Substitutions in a minibinder against Sigma-24

A tyrosine on one of the target's helices is the landmark of this site, with hydrophobic side chains of the starting binder gathered around it and charged groups close by. The target is Sigma-24 from Marinilabiliaceae, possibly a single domain of it, and the binder has 67 residues.

Target sequence: MKTLDQSKKSDEELMLAYYAGDNNSVELLYNRYYLKVFNKCLSFVKNADDAFDLTQDIFMKAFTKKNAFKGHSKFSTWLYAISFNHCVTMQKKQLKSKTEPFELMTFYYADDNDLFTLEEQKEREEQELKLYKALDEIPEQDKKLLELKYHNNYSVQDIQTELKISKSAIKMRLMRARQKVGKYYYSAI

Starting binder: PRYSRDFTERLLHFIELENAGPEERARIVRRFRRRFPGDDEDIDDLIDILLAGDDESLAIYLRLLAR

The predicted pose of the binder on its target:
Amino acid sequence: MKTLDQSKKSDEELMLAYYAGDNNSVELLYNRYYLKVFNKCLSFVKNADDAFDLTQDIFMKAFTKKNAFKGHSKFSTWLYAISFNHCVTMQKKQLKSKTEPFELMTFYYADDNDLFTLEEQKEREEQELKLYKALDEIPEQDKKLLELKYHNNYSVQDIQTELKISKSAIKMRLMRARQKVGKYYYSAI
Amino acid sequence: PRYSRDFTERLLHFIELENAGPEERARIVRRFRRRFPGDDEDIDDLIDILLAGDDESLAIYLRLLAR
């Protein structure tokens, strides 16, 4: 639902949504501006790996502090200023920082179980049994809430209609229910 | 089993995410998106957890998106 409508929102609307807690707006803004920022960085360093690293730094600078963008200018103008200043700073340092390639990052995160899929299947079955035991240890009302959301596919709105509690309260109770399950799940009994 | 595989996998992703370090958090969110691409509300919740954590998790997630 959100992704179709949000693709047509202005940059400023997406930043307001992000500041209001809609974290998917970050991904849309990143995708919208990635090539523009990357090509700008490439004009400074002439090396794709270095341009990729600069690009990631710039988006980190842009997105790590809420309310850093104040709306005094267009988002594109603001992002360009961050990009230009960062590239100039790094060019003056003349640092050749080689970060690991994106494919090496993927290799770093490759699951260790690719070599033994039968062992992976056994681990998954054991994880399911642990989860069932953990679910039996939490209060019944918490378990029912998790079932509505994840087994019955209720949206937060559907739960609000049925239980007549606020959306923020439902999200908090879901978070706490998951934390209780996690507590028992990782206690290994 | 008492619960569907989809229920089990969804819930395990959330539990794993809340107990993972920054490098694993980004991978868990990316894997969830690939497995459950239409579950926008759950994806939003996972991203909220990831972004509330730290700058390192965000950096790794943005690098994954670049692929």

The binder's first helix lies against target Leu131, Leu135 and that tyrosine, Tyr150, while acidic residues on its third helix reach target Lys149. Nothing here is measured: the structures are predicted, and every effect on binding is a judgment from a model's rating of the interface. Each step makes four substitutions in the working design, the best so far, so explanations for any one of them are inferences. Substituted residues are always the binder's, and the partners they touch are the target's.

Step 1 makes R5S, T8R, N19W and L62F. Thr8 rests on Glu128 and Leu131, Asn19 rests on Tyr186, and the other two have no lasting partner. Predicted binding is reduced. Arg8 forms a salt bridge with Glu128 and Trp19 adds Gly182, but the binder shifts, and its Tyr3 loses a backbone hydrogen bond to Tyr132. The larger side chains may win their contacts at the expense of the overall fit.

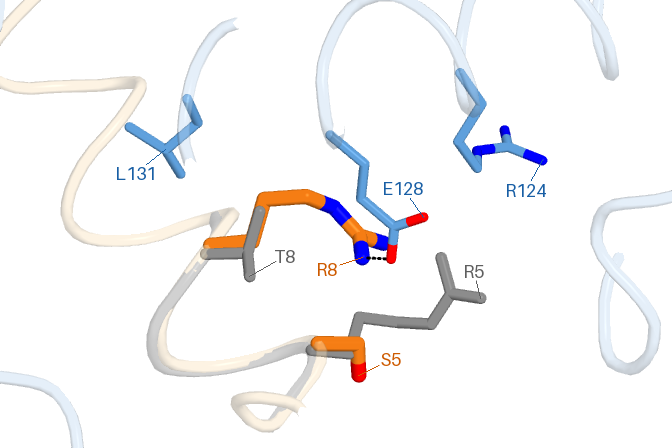
T8R and R5S near target Arg124, Glu128 and Leu131, with old side chains gray, new ones orange and target residues blue. Throughout, dashed lines are the polar contacts of just the one model drawn; only those that persist from model to model count as bonds in the text.

Step 2 combines L11W, L12F, E18Q and R27I. Leu11 sits among Leu131, Leu135, Tyr150 and Arg178, Leu12 touches Leu131 and Tyr185, and Glu18 pairs with Arg178. Arg27 is off the interface. The set is predicted to be strongly deleterious, and the model cannot place the binder reliably. Aromatic rings may overfill the leucines' spaces, and glutamine cannot keep the salt bridge.

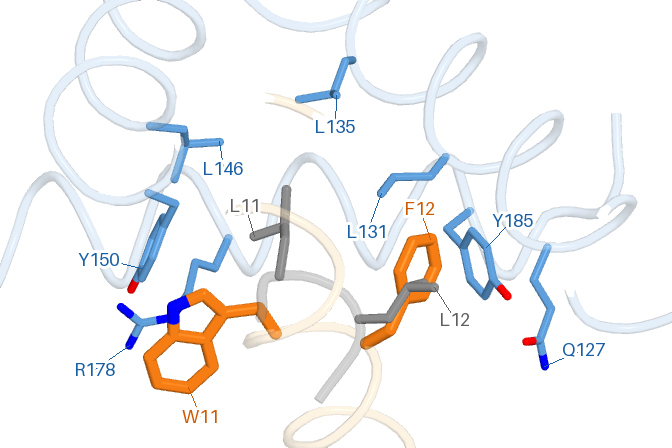
L11W and L12F with target Leu131, Leu135, Tyr150 and Tyr185.

Step 3 tries F7K, L12I, E24Y and I43F. Phe7 lies against Leu135, Tyr150 and His151, and Leu12 against Leu131 and Tyr185, while the others make no steady contact. This variant is far inferior by the score and has no dependable pose. A charged lysine in the phenylalanine's largely nonpolar seat is a likely cause.

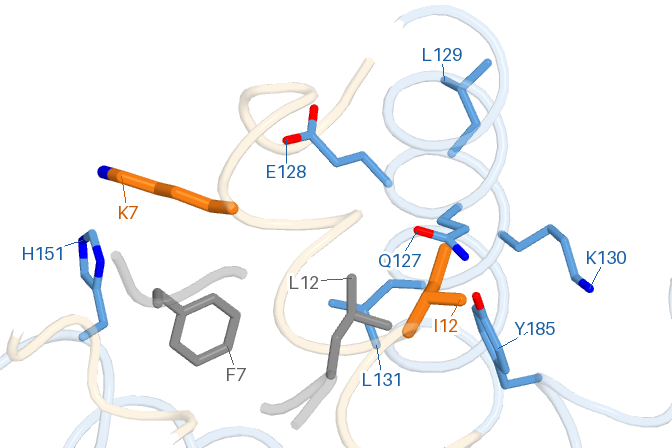
F7K and L12I with target Leu131, His151 and Tyr185.

Step 4 brings R2V, R5S, E23Q and R31Q. Only Arg2 engages the target, pairing with Asp136 while lying near the like charge of Lys143. Predicted binding is reduced. The binder adopts a different pose, with Val2 just grazing His151, so the salt bridge may have been given up for little in return.

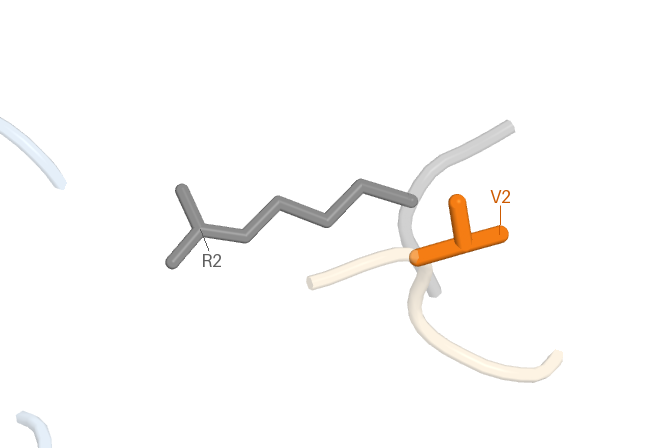
R2V, with no target residue near enough to draw.

Step 5 introduces S4Q, F14D, D55L and R67I. Phe14 covers Tyr150 and Arg178, Ser4 brushes His151, and the other two have no steady partner. Predicted binding is sharply reduced, and no convincing complex emerges. Aspartate could in principle pair with Arg178, but it probably cannot replace the broad surface that the ring lays over both residues.

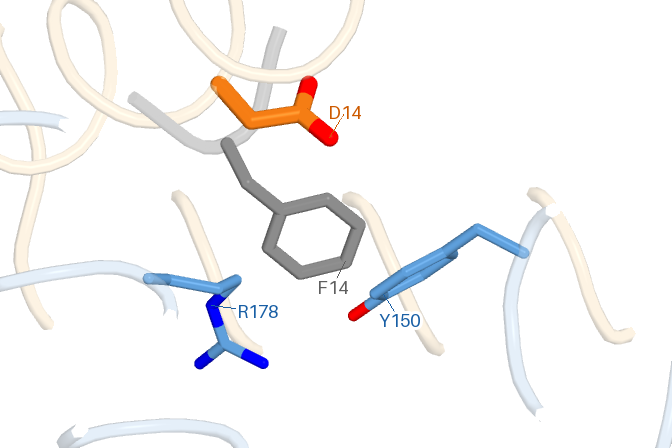
F14D beside target Tyr150 and Arg178.

Step 6 makes R5M, E23D, E24F and L65E, all at positions without lasting target contact. The result is inferior by the score. The pose moves and Met5 skims Glu128, which does little to explain the decline.

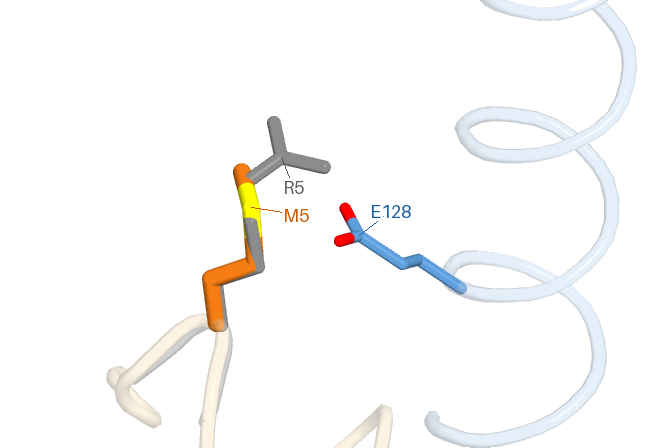
R5M near target Glu128.

Step 7 applies R2P, E23G, R27E and R30Y. Arg2 still lies between the attraction of Asp136 and the repulsion of Lys143, and the three second-helix residues are away from the target. Predicted binding is improved, and all four substitutions enter the working design. In a shifted pose, Pro2 settles against Tyr132. Proline suits an aromatic face and may stiffen the opening loop, though the other changes could contribute.

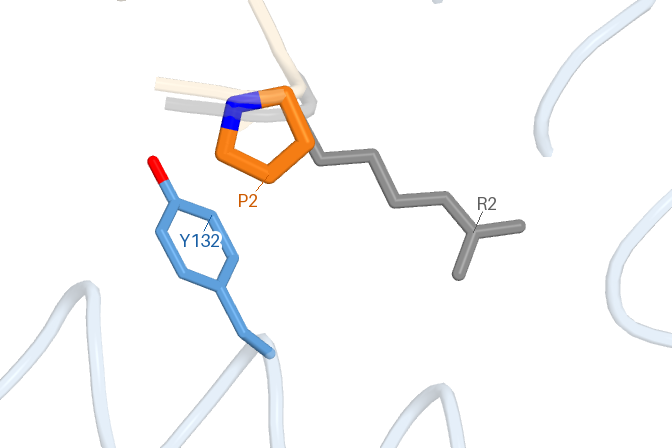
R2P beside target Tyr132.

Step 8 makes T8D, R10K, L51A and R67Q. Thr8 now touches Glu128, Leu131 and Tyr132, Arg10 leans on Tyr150, and the other two have no steady partner. The combination is predicted to be beneficial and is carried forward. The binder shifts, and Asp8 keeps the threonine's neighbours while adding a hydrogen bond to Tyr132. Lys10 only brushes Tyr150 and Asn153. The new bond may outweigh the like charge of nearby Glu128.

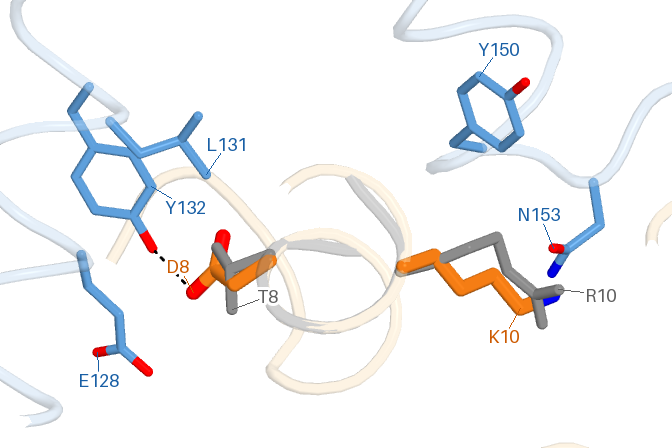
T8D and R10K with target Glu128, Tyr132, Tyr150 and Asn153.

Step 9 tries P2A, S4P, K10R and E18D. Pro2 rests on Tyr132, Ser4 grazes His151, Lys10 grazes Tyr150 and Asn153, and Glu18 pairs with Arg178. Predicted binding is greatly reduced. Asp18 keeps the salt bridge and Arg10 hydrogen bonds to Asn153, but Ala2 leaves the target, and binder Tyr3 loses Leu135 and its hydrogen bond to Glu147. Moving the proline along the loop may unseat that tyrosine.

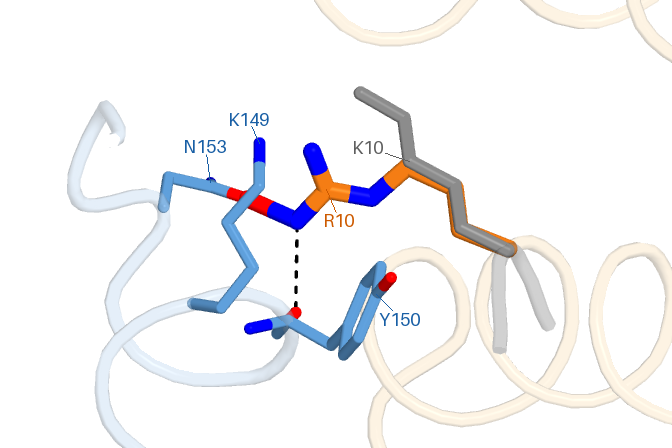
K10R with target Lys149, Tyr150 and Asn153.

Step 10 combines P2I, K10L, L11F and E16Q. Pro2 contacts Tyr132, and Leu11 nestles among Leu131, Leu135, Leu146 and Arg178. Lys10 lightly touches Tyr150 and Asn153, as Glu16 does Tyr186. The variant is far inferior by the score, with no trustworthy placement. As in step 2, a ring at position 11 may be too bulky, although the proline is also gone.

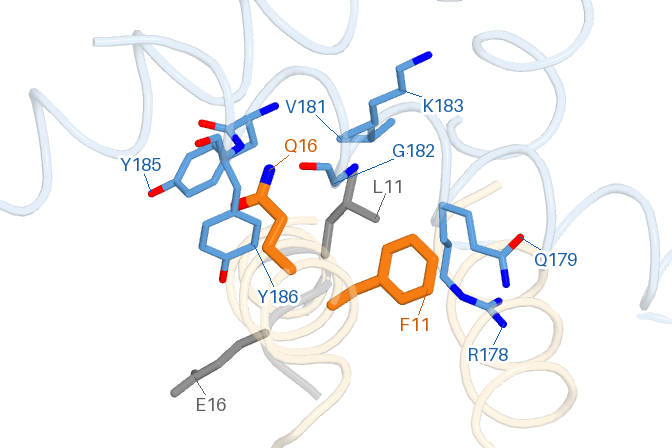
L11F and E16Q with target Arg178, Tyr185 and Tyr186.

Step 11 makes Y3S, I15V, E16Q and D48Q. Tyr3 lies against Tyr132, Leu135 and His151 and hydrogen bonds to Glu147. Ile15 covers Val181, Gly182 and Tyr185, Glu16 skims Tyr186, and Asp48 pairs with Lys171. These changes are predicted to be highly deleterious. Val15 still reaches its patch, but Ser3 merely brushes His151, Gln48 loses the salt bridge, and binder Pro2 leaves Tyr132. Serine is probably too small to anchor the loop.

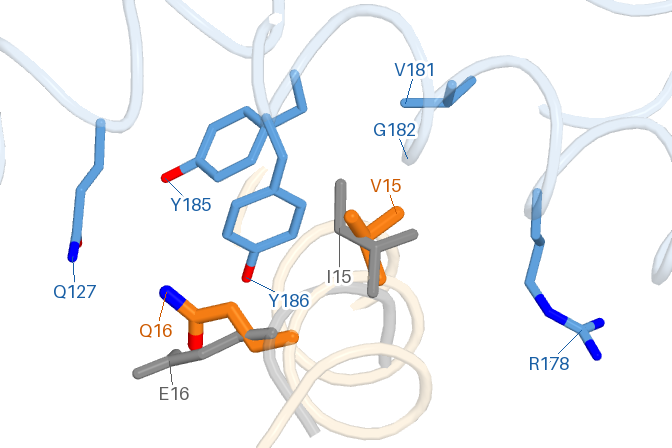
I15V and E16Q with target Val181, Gly182, Tyr185 and Tyr186.

Step 12 introduces D6A, L11I, R33S and A59E. Of these positions, only Leu11 holds the target, through Leu131, Leu135, Leu146 and Arg178. The new sequence is superior by the score and becomes the working design. Ile11 lies against Leu131 and Tyr150, and Glu59 grazes Thr77. As the pose adjusts, binder Ile15 gains Tyr186 and binder Asp42 gains Tyr150. A branched side chain of leucine's size may let the helix settle better, where rings apparently do not fit.

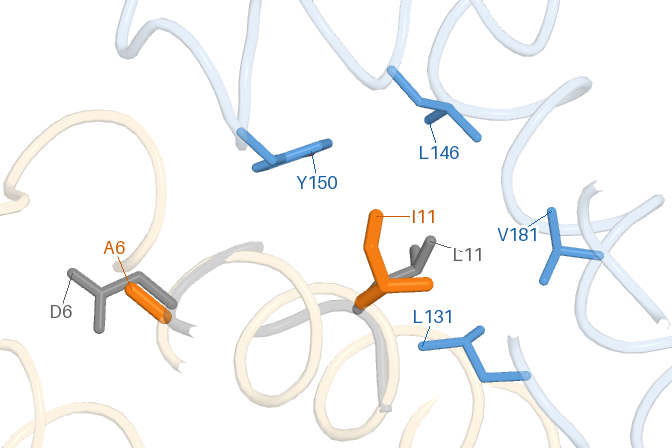
L11I and D6A with target Leu131, Leu146, Tyr150 and Val181.

Step 13 tries D8V, E16V, N19Y and D45Q. Asp8 touches Leu131 and hydrogen bonds to Tyr132, Glu16 skims Tyr186, Asn19 rests on it, and Asp45 pairs with Lys171. Predicted binding is much reduced. Tyr19 gains Gly182 and a hydrogen bond to the Lys183 backbone, but Val8 offers only nonpolar contact and Gln45 scarcely reaches Lys171. The two lost polar links probably cost more than the tyrosine adds.

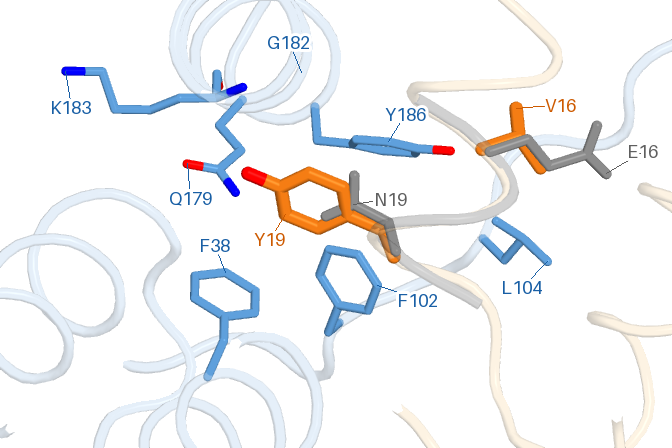
N19Y and E16V with target Gly182, Lys183 and Tyr186.

Step 14 applies S4L, I15M, E18I and A66L. Ile15 spans Val181, Gly182, Tyr185 and Tyr186, and Glu18 pairs with Arg178. Ser4 just reaches His151, as Ala66 does Phe84. The set is predicted to be severely deleterious, leaving the binder without a credible pose. Isoleucine cannot balance the arginine's charge, and flexible methionine may fit the neighbouring patch less snugly.

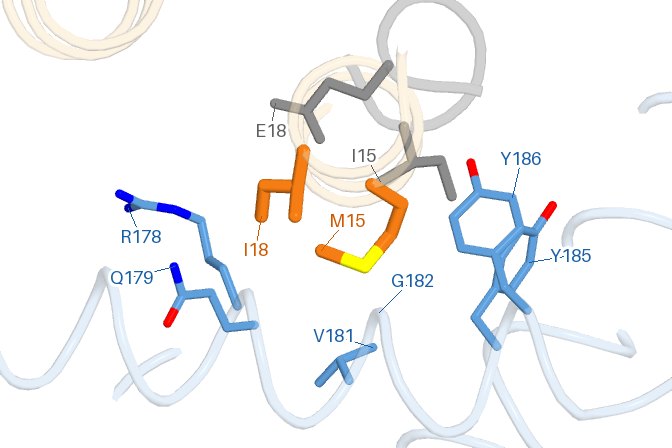
I15M and E18I with target Arg178, Val181, Tyr185 and Tyr186.

Step 15 makes R34Y, D42N, A51E and D55Q. Asp42 pairs with Lys149 and touches Tyr150, Asp55 rests on Ser73, Ala51 brushes His72 and Ser73, and Arg34 has no steady partner. By the score, this variant is greatly inferior. Asn42 keeps only a hydrogen bond to Lys149, Gln55 lets go of the target, and binder Tyr3 slips off Leu135. The lysine seems to prefer a charged partner.

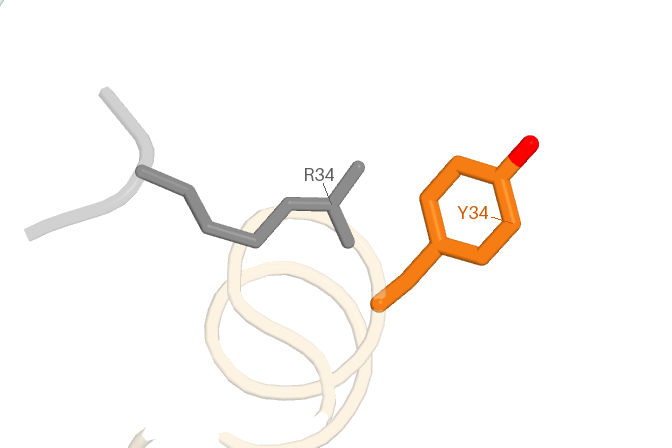
R34Y, with no target residue within drawing range.

Step 16 combines N19L, Y30W, A52Q and D55Y. Asn19 touches Tyr186, Asp55 touches Ser73, Ala52 skims His72, and Tyr30 is off the interface. Predicted binding is heavily reduced. Leu19 stays on Tyr186, and binder Asp45 gains a salt bridge to Lys149, while Gln52 and Tyr55 find no partner. Larger residues may fit poorly by the His72 loop, but the contacts hardly account for so large a drop.

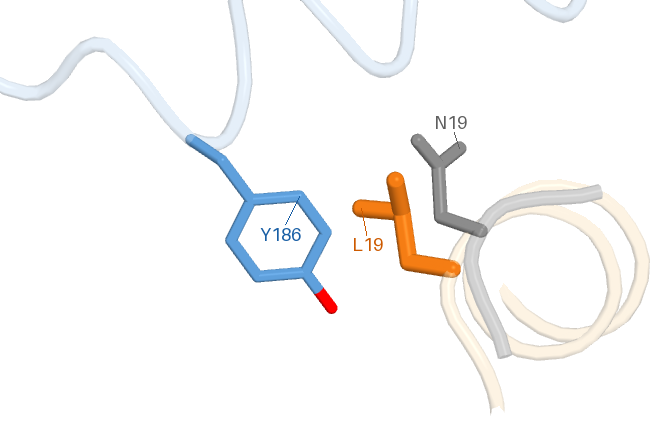
N19L beside target Tyr186.

Step 17 brings F7V, D8I, D40Q and Q67S. Phe7 lies among Leu135, Leu146, Tyr150 and His151, Asp8 touches Leu131 and bonds to Tyr132, Asp40 touches Thr89, and Gln67 is free. The changes are predicted to be strongly deleterious. Val7 reaches neither leucine, Ile8 loses Tyr132, and Gln40 leaves Thr89. Valine likely underfills the hydrophobic pocket, and isoleucine cannot supply the side-chain hydrogen bond.

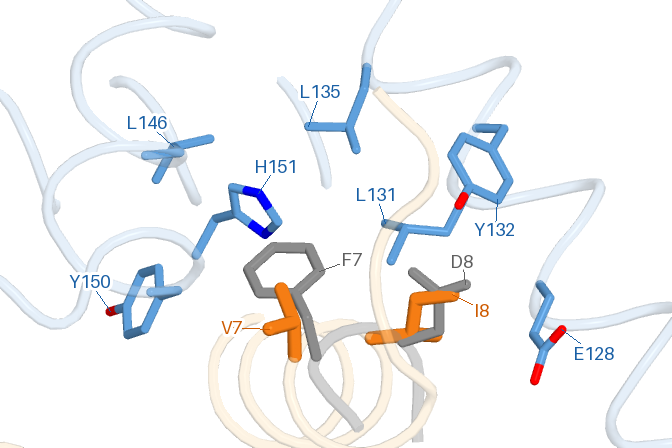
F7V and D8I with target Tyr132, Leu135, Leu146 and Tyr150.

The best design is the one from step 12, which also carries the substitutions of steps 7 and 8. It is far superior to the start by the score, and its interface is predicted with confidence.

Final binder: PPYSRAFDEKILHFIELENAGPGERAEIVYRFSRRFPGDDEDIDDLIDILAAGDDESLEIYLRLLAQ

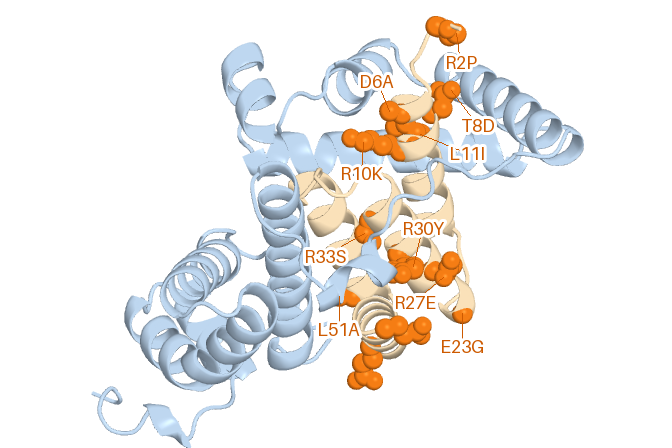
The final complex, with the target pale blue, the binder pale orange and side chains that differ from the start as orange spheres.

The predictions favor a binder that surrounds target Tyr150 and the nearby leucines with closely fitted hydrophobic side chains, though no position was tested alone. That means aromatics at binder positions 7 and 14, isoleucine at 11 and 15, and leucine at 12. In the opening loop they favor Pro2 against target Tyr132 and Tyr3 bonded to target Glu147, with binder Asp8 accepting a hydrogen bond from Tyr132.

They also favor acidic partners for the target's basic residues: binder Glu18 for Arg178, Glu41 and Asp42 for Lys149, Asp44 for Lys61, and Asp45 for Lys171. Binder Leu58, Leu62 and Leu65 add a nonpolar patch on target Ala81, Tyr80 and Phe84, although the steps say little about its worth. The changes to avoid, on these predictions, are rings at 11 or 12, small or charged replacements for the aromatics at 3, 7 and 14, neutralized salt-bridging acids, and extra bulk at 19 or 55.